# Mutations in a minibinder designed against Paenibacillus PhnB

The target was the PhnB protein from Paenibacillus, possibly a single domain of it. The site spanned strands, a helical stretch and loops, mixing acidic, aromatic and aliphatic side chains.

Target sequence: MAVLRAYIFCDNAREQAEYYARVLKGKIGLVETYGDLAGSDYHDPDRVEHLELHAVGAVFYLADMKGAVRGNAMDLTLEFESDEEAGDVFEALAEGSSVLVPFTSMHWGRMYGRLVDRYGVGWMIATSGQDAADGL

Starting minibinder, 71 residues: QEEEKIQRKIRLVFALQPLAQEVENSSNDGDGGKAKIKKLLLQSLTEKVLKEPDKVDPKEVLKEADAILKQ

Structure prediction before any mutation:
């Protein structure tokens, strides 16, 4: 059985992961650096080789790699049960971002928004719907 | 131990790949020949790690990578 992990290459993986941990109410777990491999006398010992962010029921992987090109063909999608929680996350991600679709009500009663965050990562934020039947 | 040796190999390969990619990301210039050589040398170093895992010291491999990058 496979598990999907997003691997996000970053100009500064620790800074970006700390931002996501605040926004998503997550926690940074394992952090492995080039100094861990090569010793503290390595010229860039704090450079992140691998970082694990635990948030929203998932584990995100991050690492330092300057100049990553992200493109426009892929987003990370988060679905929440709560309109309020989804809206709070969208507003937090929207600071310093490019909002492509404002967080708003869709035809079928679900909320949806889309943005590219300040690190260039694309996000879709949506609600998953309610226990009650939609579109009665 | 065998599990520790496998982990060191995996981590070392993961550490070398972003270095090679950064050379390509930053080479947008008339020095494209030097960038190509650096990328090839880093790839060769990665292949050495993959082929001879018991003969590699991560500290020395990463120092060799630094020397390649400084050329």
């Amino acid at each position: 059985m496979a598990v999907l992990r997003a691997y996000i290459f970053c100009d500064n993986a620790r800074e970006q992961a700390e931002y996501y941990a605040r926004v998503l109410k997550g926690k940074i777990g394992l952090v492995e650096t080039y100094g861990d491999l090569a010793g503290s006398d390595y010229h860039d010992p704090d450079r992140v080789e691998h970082l694990e962010l635990h948030a929203v029921g998932a584990v995100f992987y991050l690492a330092d790699m300057k100049g990553a090109v992200r493109g426009n063909a892929m987003d990370l999608t988060l679905e929440f049960e709560s309109d309020e929680e989804a809206g709070d996350v969208f507003e937090a991600l929207a600071e310093g971002s490019s909002v492509l679709v404002p967080f708003t009500s869709m035809h079928w009663g679900r909320m949806y928004g889309r943005l590219v965050d300040r690190y260039g990562v694309g996000w879709m934020i949506a609600t998953s719907g309610q226990d009650a039947a939609d579109g009665l | 131990q065998e599990e520790e040796k496998i982990q060191r190999k995996i981590r070392l390969v993961f550490a070398l790949q972003p270095l090679a990619q950064e050379v390509e990301n930053s080479s947008n210039d008339g020095d494209g020949g030097k960038a190509k050589i650096k990328k090839l040398l880093l790839q060769s170093l990665t292949e050495k790690v993959l082929k001879e895992p018991d003969k590699v010291d991560p500290k020395e491999v990463l120092k060799e990578a630094d020397a390649i990058l400084k050329q």

Binder helix 1 initially ran from R11, paired with target E32 and E49, to E22 and N25, which hydrogen-bonded to the target loop around K66. Helix 3 lay against target L37, A38 and D41 to H43.

All structures and changes in binding were computed, and none was checked by experiment. Each mutant was built on and compared with the working design, the best so far, and replaced it only by ranking higher.

## L19I + E22Q

L19I + E22Q was predicted to be damaging. Binder L19 had rested on target Y34, while E22 formed a salt bridge with target R47. The mutant could not be placed reliably, perhaps because neutral glutamine cannot keep that charge pair.

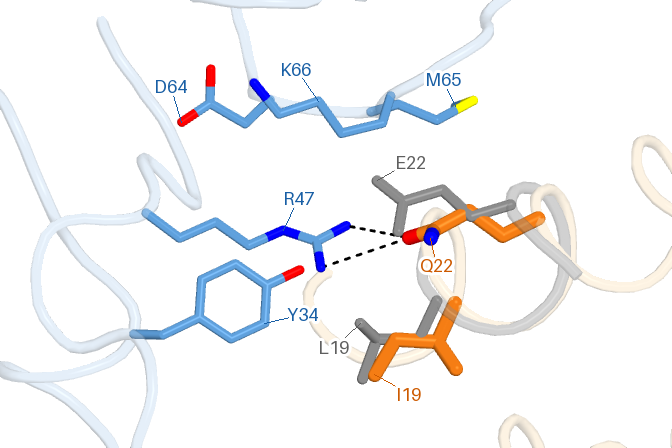
L19I and E22Q near target Y34, R47 and K66, with old side chains gray, new ones orange and target residues blue. These views use one predicted model apiece and draw its polar contacts as dashes; the text goes by what most predictions agree on, which may be fewer bonds.

## P18E + E22Q

P18E + E22Q ranked lower. Binder P18 had touched target M65, and no dependable binding mode emerged. The recurrence of E22Q cast suspicion on it, although placing a charge beside methionine may also have hurt.

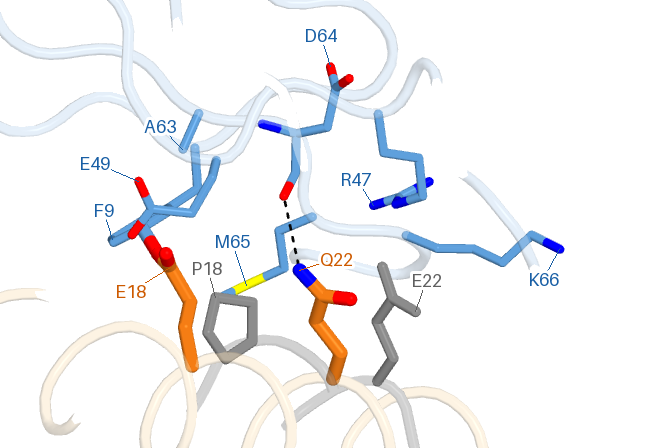
P18E and E22Q near target F9, R47 and M65.

## R11Y + A15I

The prediction for R11Y + A15I was damaging. Its placement was uncertain. Tyrosine could not reproduce the salt bridges from R11 to target E32 and E49, and isoleucine may have been too large where A15 met target Y34.

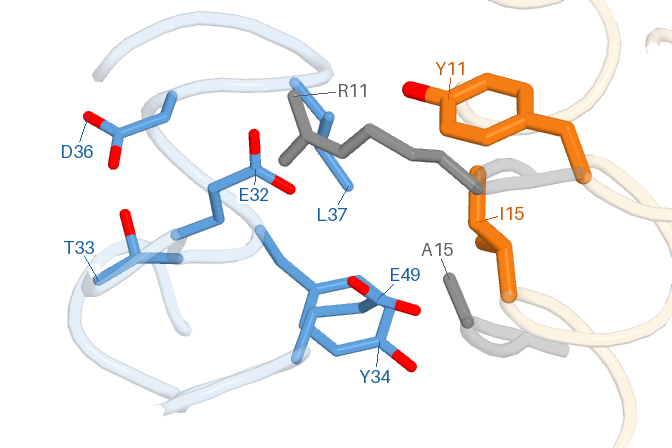
R11Y and A15I near target E32, Y34 and E49.

## R11N + L19M

R11N + L19M was predicted to be tolerated, ranking about level, and was not retained. Binder N11 hydrogen-bonded to target E32 and still touched L37, while M19 kept the contact with target Y34. The arginine's salt bridges thus appeared dispensable in this combination.

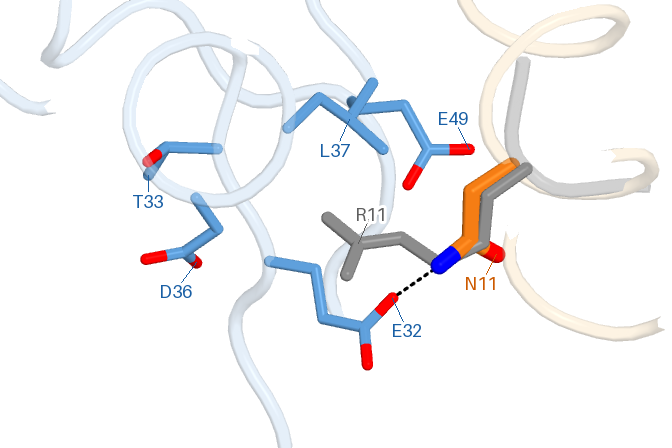
R11N near target E32, L37 and E49.

## Q7R + P18I

Q7R + P18I was predicted to be advantageous and became the working design. Binder Q7 had lacked a stable partner, whereas R7 formed a salt bridge with target E32. I18 reached target F9 as well as M65, and binder F14 gained target Y7, although A15 lost its backbone hydrogen bond to target Y34. Either the charge pair or the broader hydrophobic patch could have been responsible, and replacing proline may have steadied the helix.

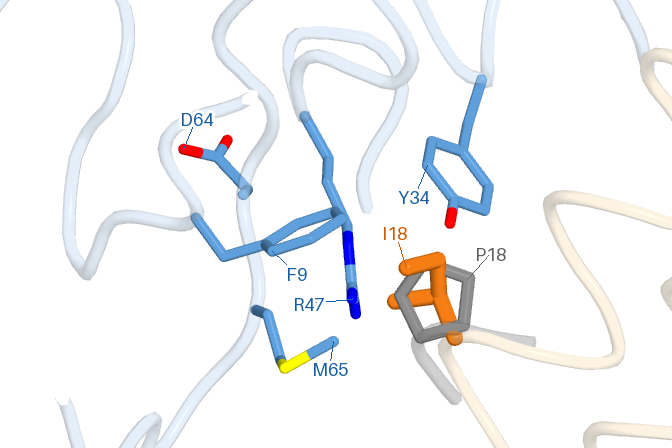
P18I near target F9 and M65.

## I18M + N25K

I18M + N25K ranked far lower. No convincing complex was modelled. Flexible methionine replaced the branched side chain against target F9 and M65, and lysine replaced the short amide that had hydrogen-bonded to the backbone of target K66 and G67. Either could have loosened the fit.

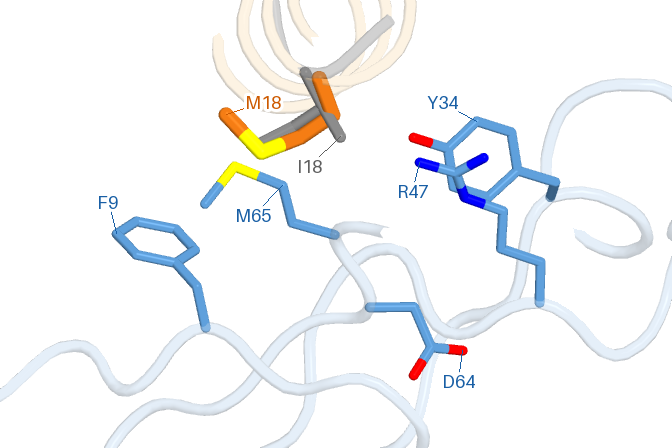
I18M near target F9 and M65.

## K63E + K70N

K63E + K70N ranked higher and was carried forward. Neither helix 3 position touched the target consistently before or after, so the contacts did not explain the gain.

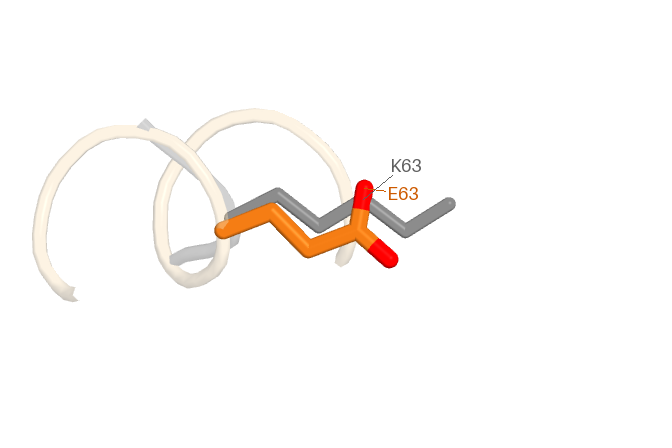
K63E, with no target residue close enough to be drawn.

## L19V + G33E

Predicted to be advantageous, L19V + G33E joined the working design. By then binder L19 only grazed target R47, and neither V19 nor E33 had a lasting partner. Binder E63 took over packing against target Y42 from D66. The benefit may have been indirect, for example through replacing a flexible glycine in helix 2.

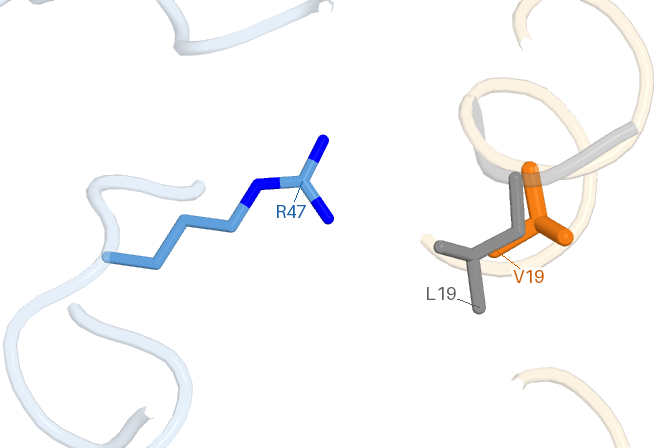
L19V near target R47.

## F14H + I18A

F14H + I18A was predicted to be severely damaging. Binder H14 kept target E49 but lost Y7, while A18 lost target F9 and only brushed M65. Smaller or more polar side chains probably left this hydrophobic patch poorly covered.

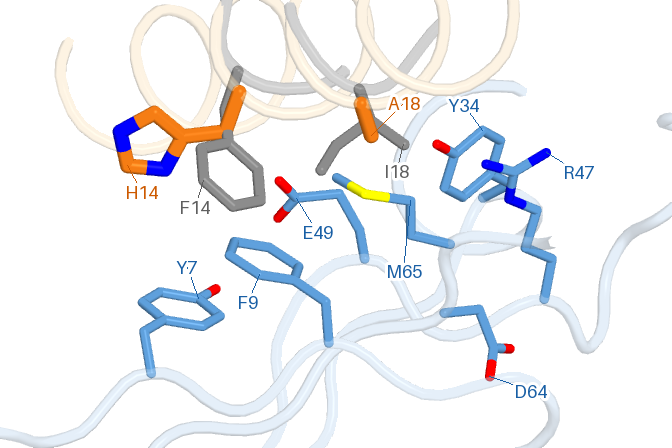
F14H and I18A near target Y7, F9, E49 and M65.

## R11F + E22V

R11F + E22V ranked much lower. The mutant found no reliable position on the target. Nonpolar side chains could supply neither the salt bridge from R11 to target E49 nor that from E22 to target R47, a plausible cause.

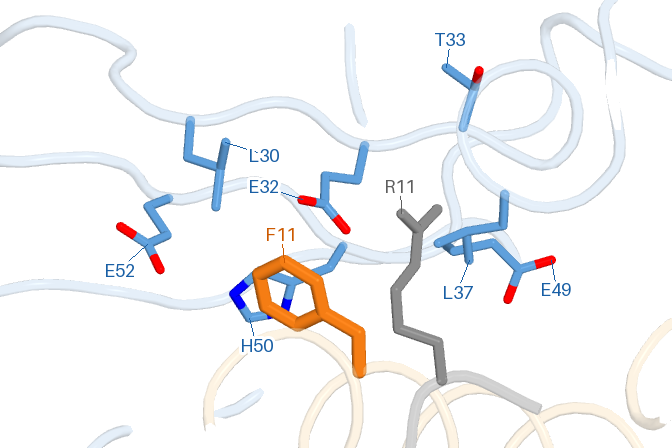
R11F near target E32, L37 and E49.

## F14L + E63Q

F14L + E63Q was predicted to be damaging. Binder L14 lost target Y7 and scarcely reached E49, and Q63 retained only a marginal contact with target Y42. Leucine may have lacked the reach and flat face of phenylalanine, though its effect was not isolated.

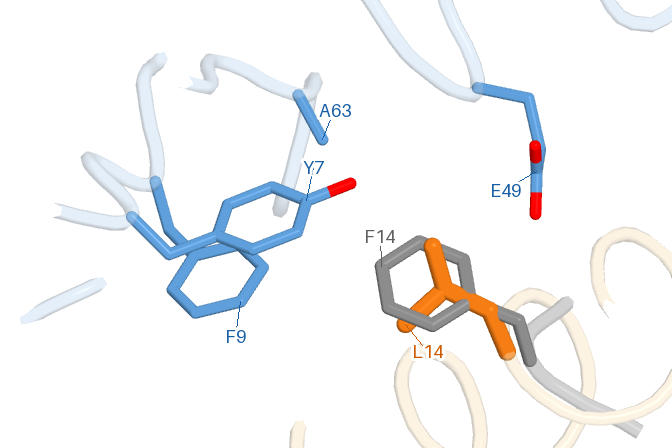
F14L near target Y7 and E49.

## R11W + D66E

R11W + D66E ranked lower. Binder W11 hydrogen-bonded to target E32 and lay against D36, L37 and E49, but lacked the arginine's salt bridge to E49 and hydrogen bond to the T33 backbone. Binder E66 kept hydrogen bonds to target Y42 and H43 but no longer packed on H43. Extra aromatic surface apparently did not offset these losses.

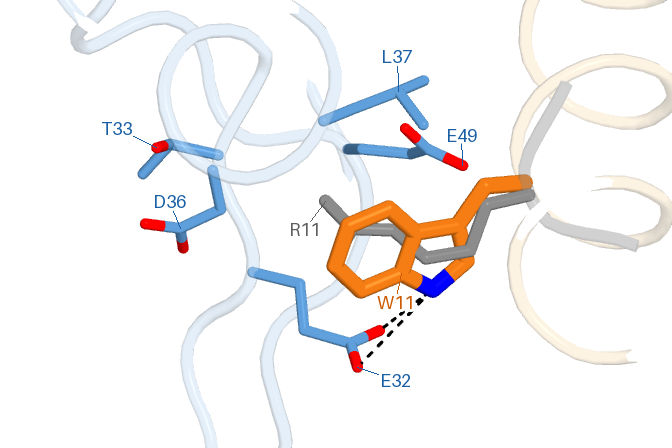
R11W near target E32, D36, L37 and E49.

## I18R + K59F

For I18R + K59F, the prediction was strongly damaging. Binder R18 hydrogen-bonded to the backbone of target E49 but left F9, and binder F14 lost target Y7 and E49. F59 touched target D41 and Y42, forfeiting the lysine's salt bridge to D41. Both the disrupted hydrophobic patch and the missing charge pair probably contributed.

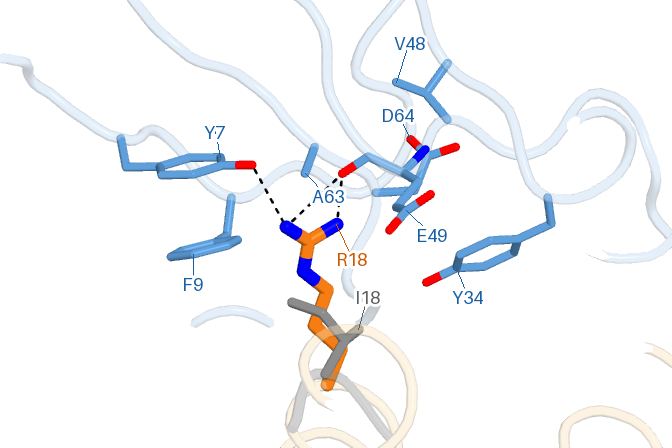
I18R near target Y7, F9 and E49.

## Q17R + I18K

Q17R + I18K ranked lower. Binder position 17 stayed clear of the target. K18 preserved contact with target F9 and M65 and added a salt bridge to E49, yet binder F14 lost target Y7 and L12 lost target L37. The new charge pair may have come at the expense of neighbouring packing.

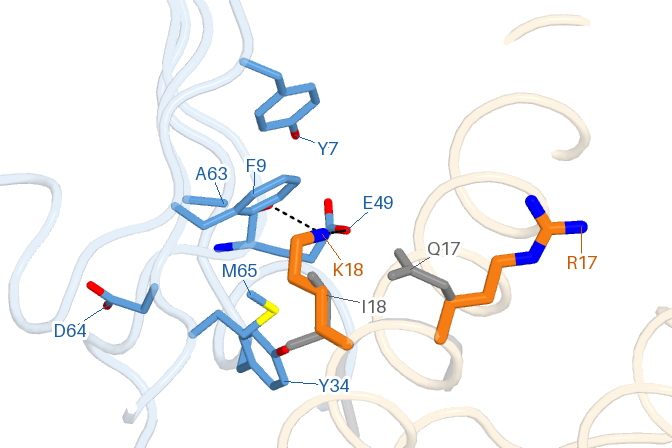
Q17R and I18K near target F9, E49 and M65.

## I10Q + K34E

I10Q + K34E was predicted to be advantageous and was adopted. Neither binder position engaged the target persistently in either form, leaving the improvement unexplained by contacts.

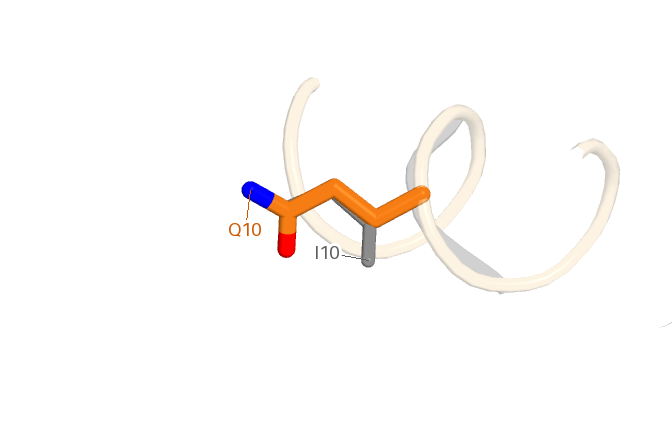
I10Q, with no target residue near enough to be shown.

## R11Y + A15V

R11Y + A15V ranked far lower. Binder Y11 still lay against target E32, L37 and E49, but without the salt bridge or backbone hydrogen bond. V15 touched target E49 as well as Y34, and binder R7 lost its pairing with target E32. The added bulk may have shifted helix 1.

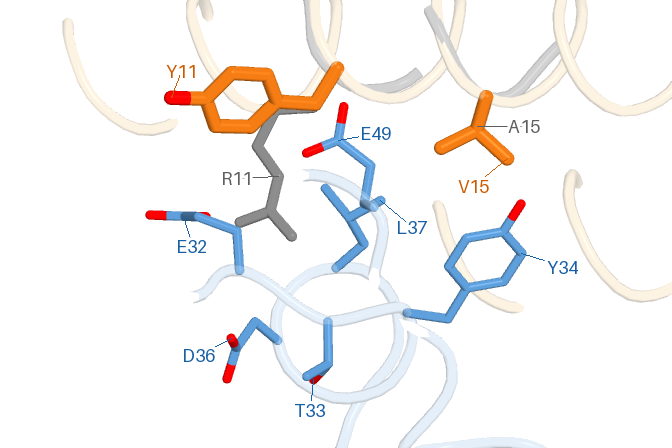
R11Y and A15V near target E32, Y34, L37 and E49.

## K59R + L62W

K59R + L62W was predicted to be highly damaging. Binder R59 preserved the salt bridge to target D41. W62 gained target Y34, A38 and a hydrogen bond to Y42 but lost L37, while binder P58 and E63 lost their contacts. The large indole may have displaced helix 3.

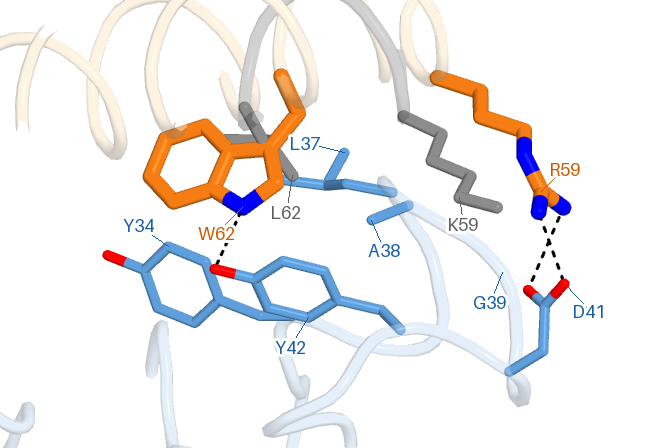
K59R and L62W near target L37, A38, D41 and Y42.

## R8K + S44A

R8K + S44A was predicted to be tolerated, with essentially unchanged rank, and was not kept. Binder K8 skimmed target L37 as R8 had, and position 44 remained outside the interface.

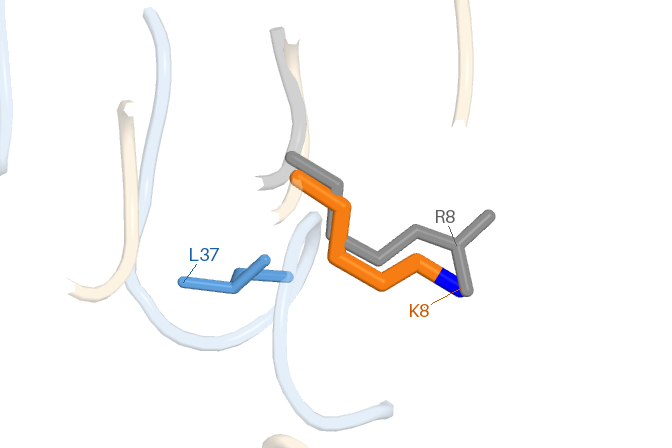
R8K near target L37.

## The final design and the target's preferences

The best design carried Q7R + I10Q + P18I + L19V + G33E + K34E + K63E + K70N. It ranked far higher than the start and had a confidently predicted interface.

Final sequence: QEEEKIRRKQRLVFALQIVAQEVENSSNDGDGEEAKIKKLLLQSLTEKVLKEPDKVDPKEVLEEADAILNQ

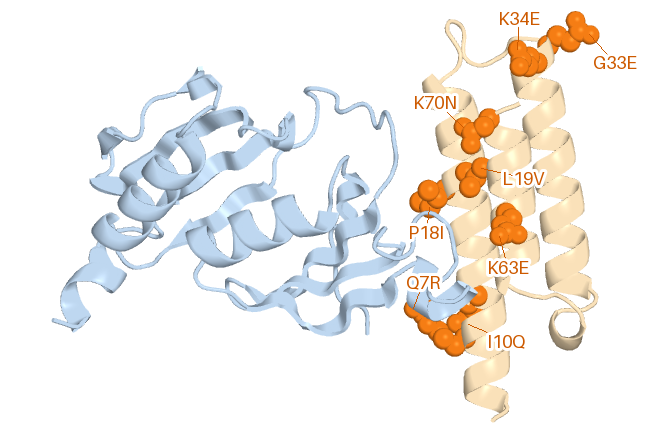
The final complex, with the target pale blue, the binder pale orange and side chains that differ from the start as orange spheres.

Because mutations came in pairs, single-position preferences remained inferences, and some gains arose away from the interface.

On binder helix 1, the predictions favored a hydrophobic centre: aromatic F14 against target Y7, small A15 against Y34, and branched I18 against F9 and M65. Polar residues flanked it. Binder R7 and R11 paired with target E32 and E49, although asparagine at 11 was tolerated alongside L19M. Acidic E22 paired with target R47, and the short amide of N25 bonded to the target's loop backbone.

On helix 3, the predictions favored a positive residue at 59 for target D41, a moderately sized leucine at 62 against target L37 and Y42, and aspartate at 66 beside target Y42 and H43. They argued against aromatics at binder position 11, extra bulk at 15 or 62, replacing F14, putting alanine, methionine or a charge at 18, and removing the negative charge at 22.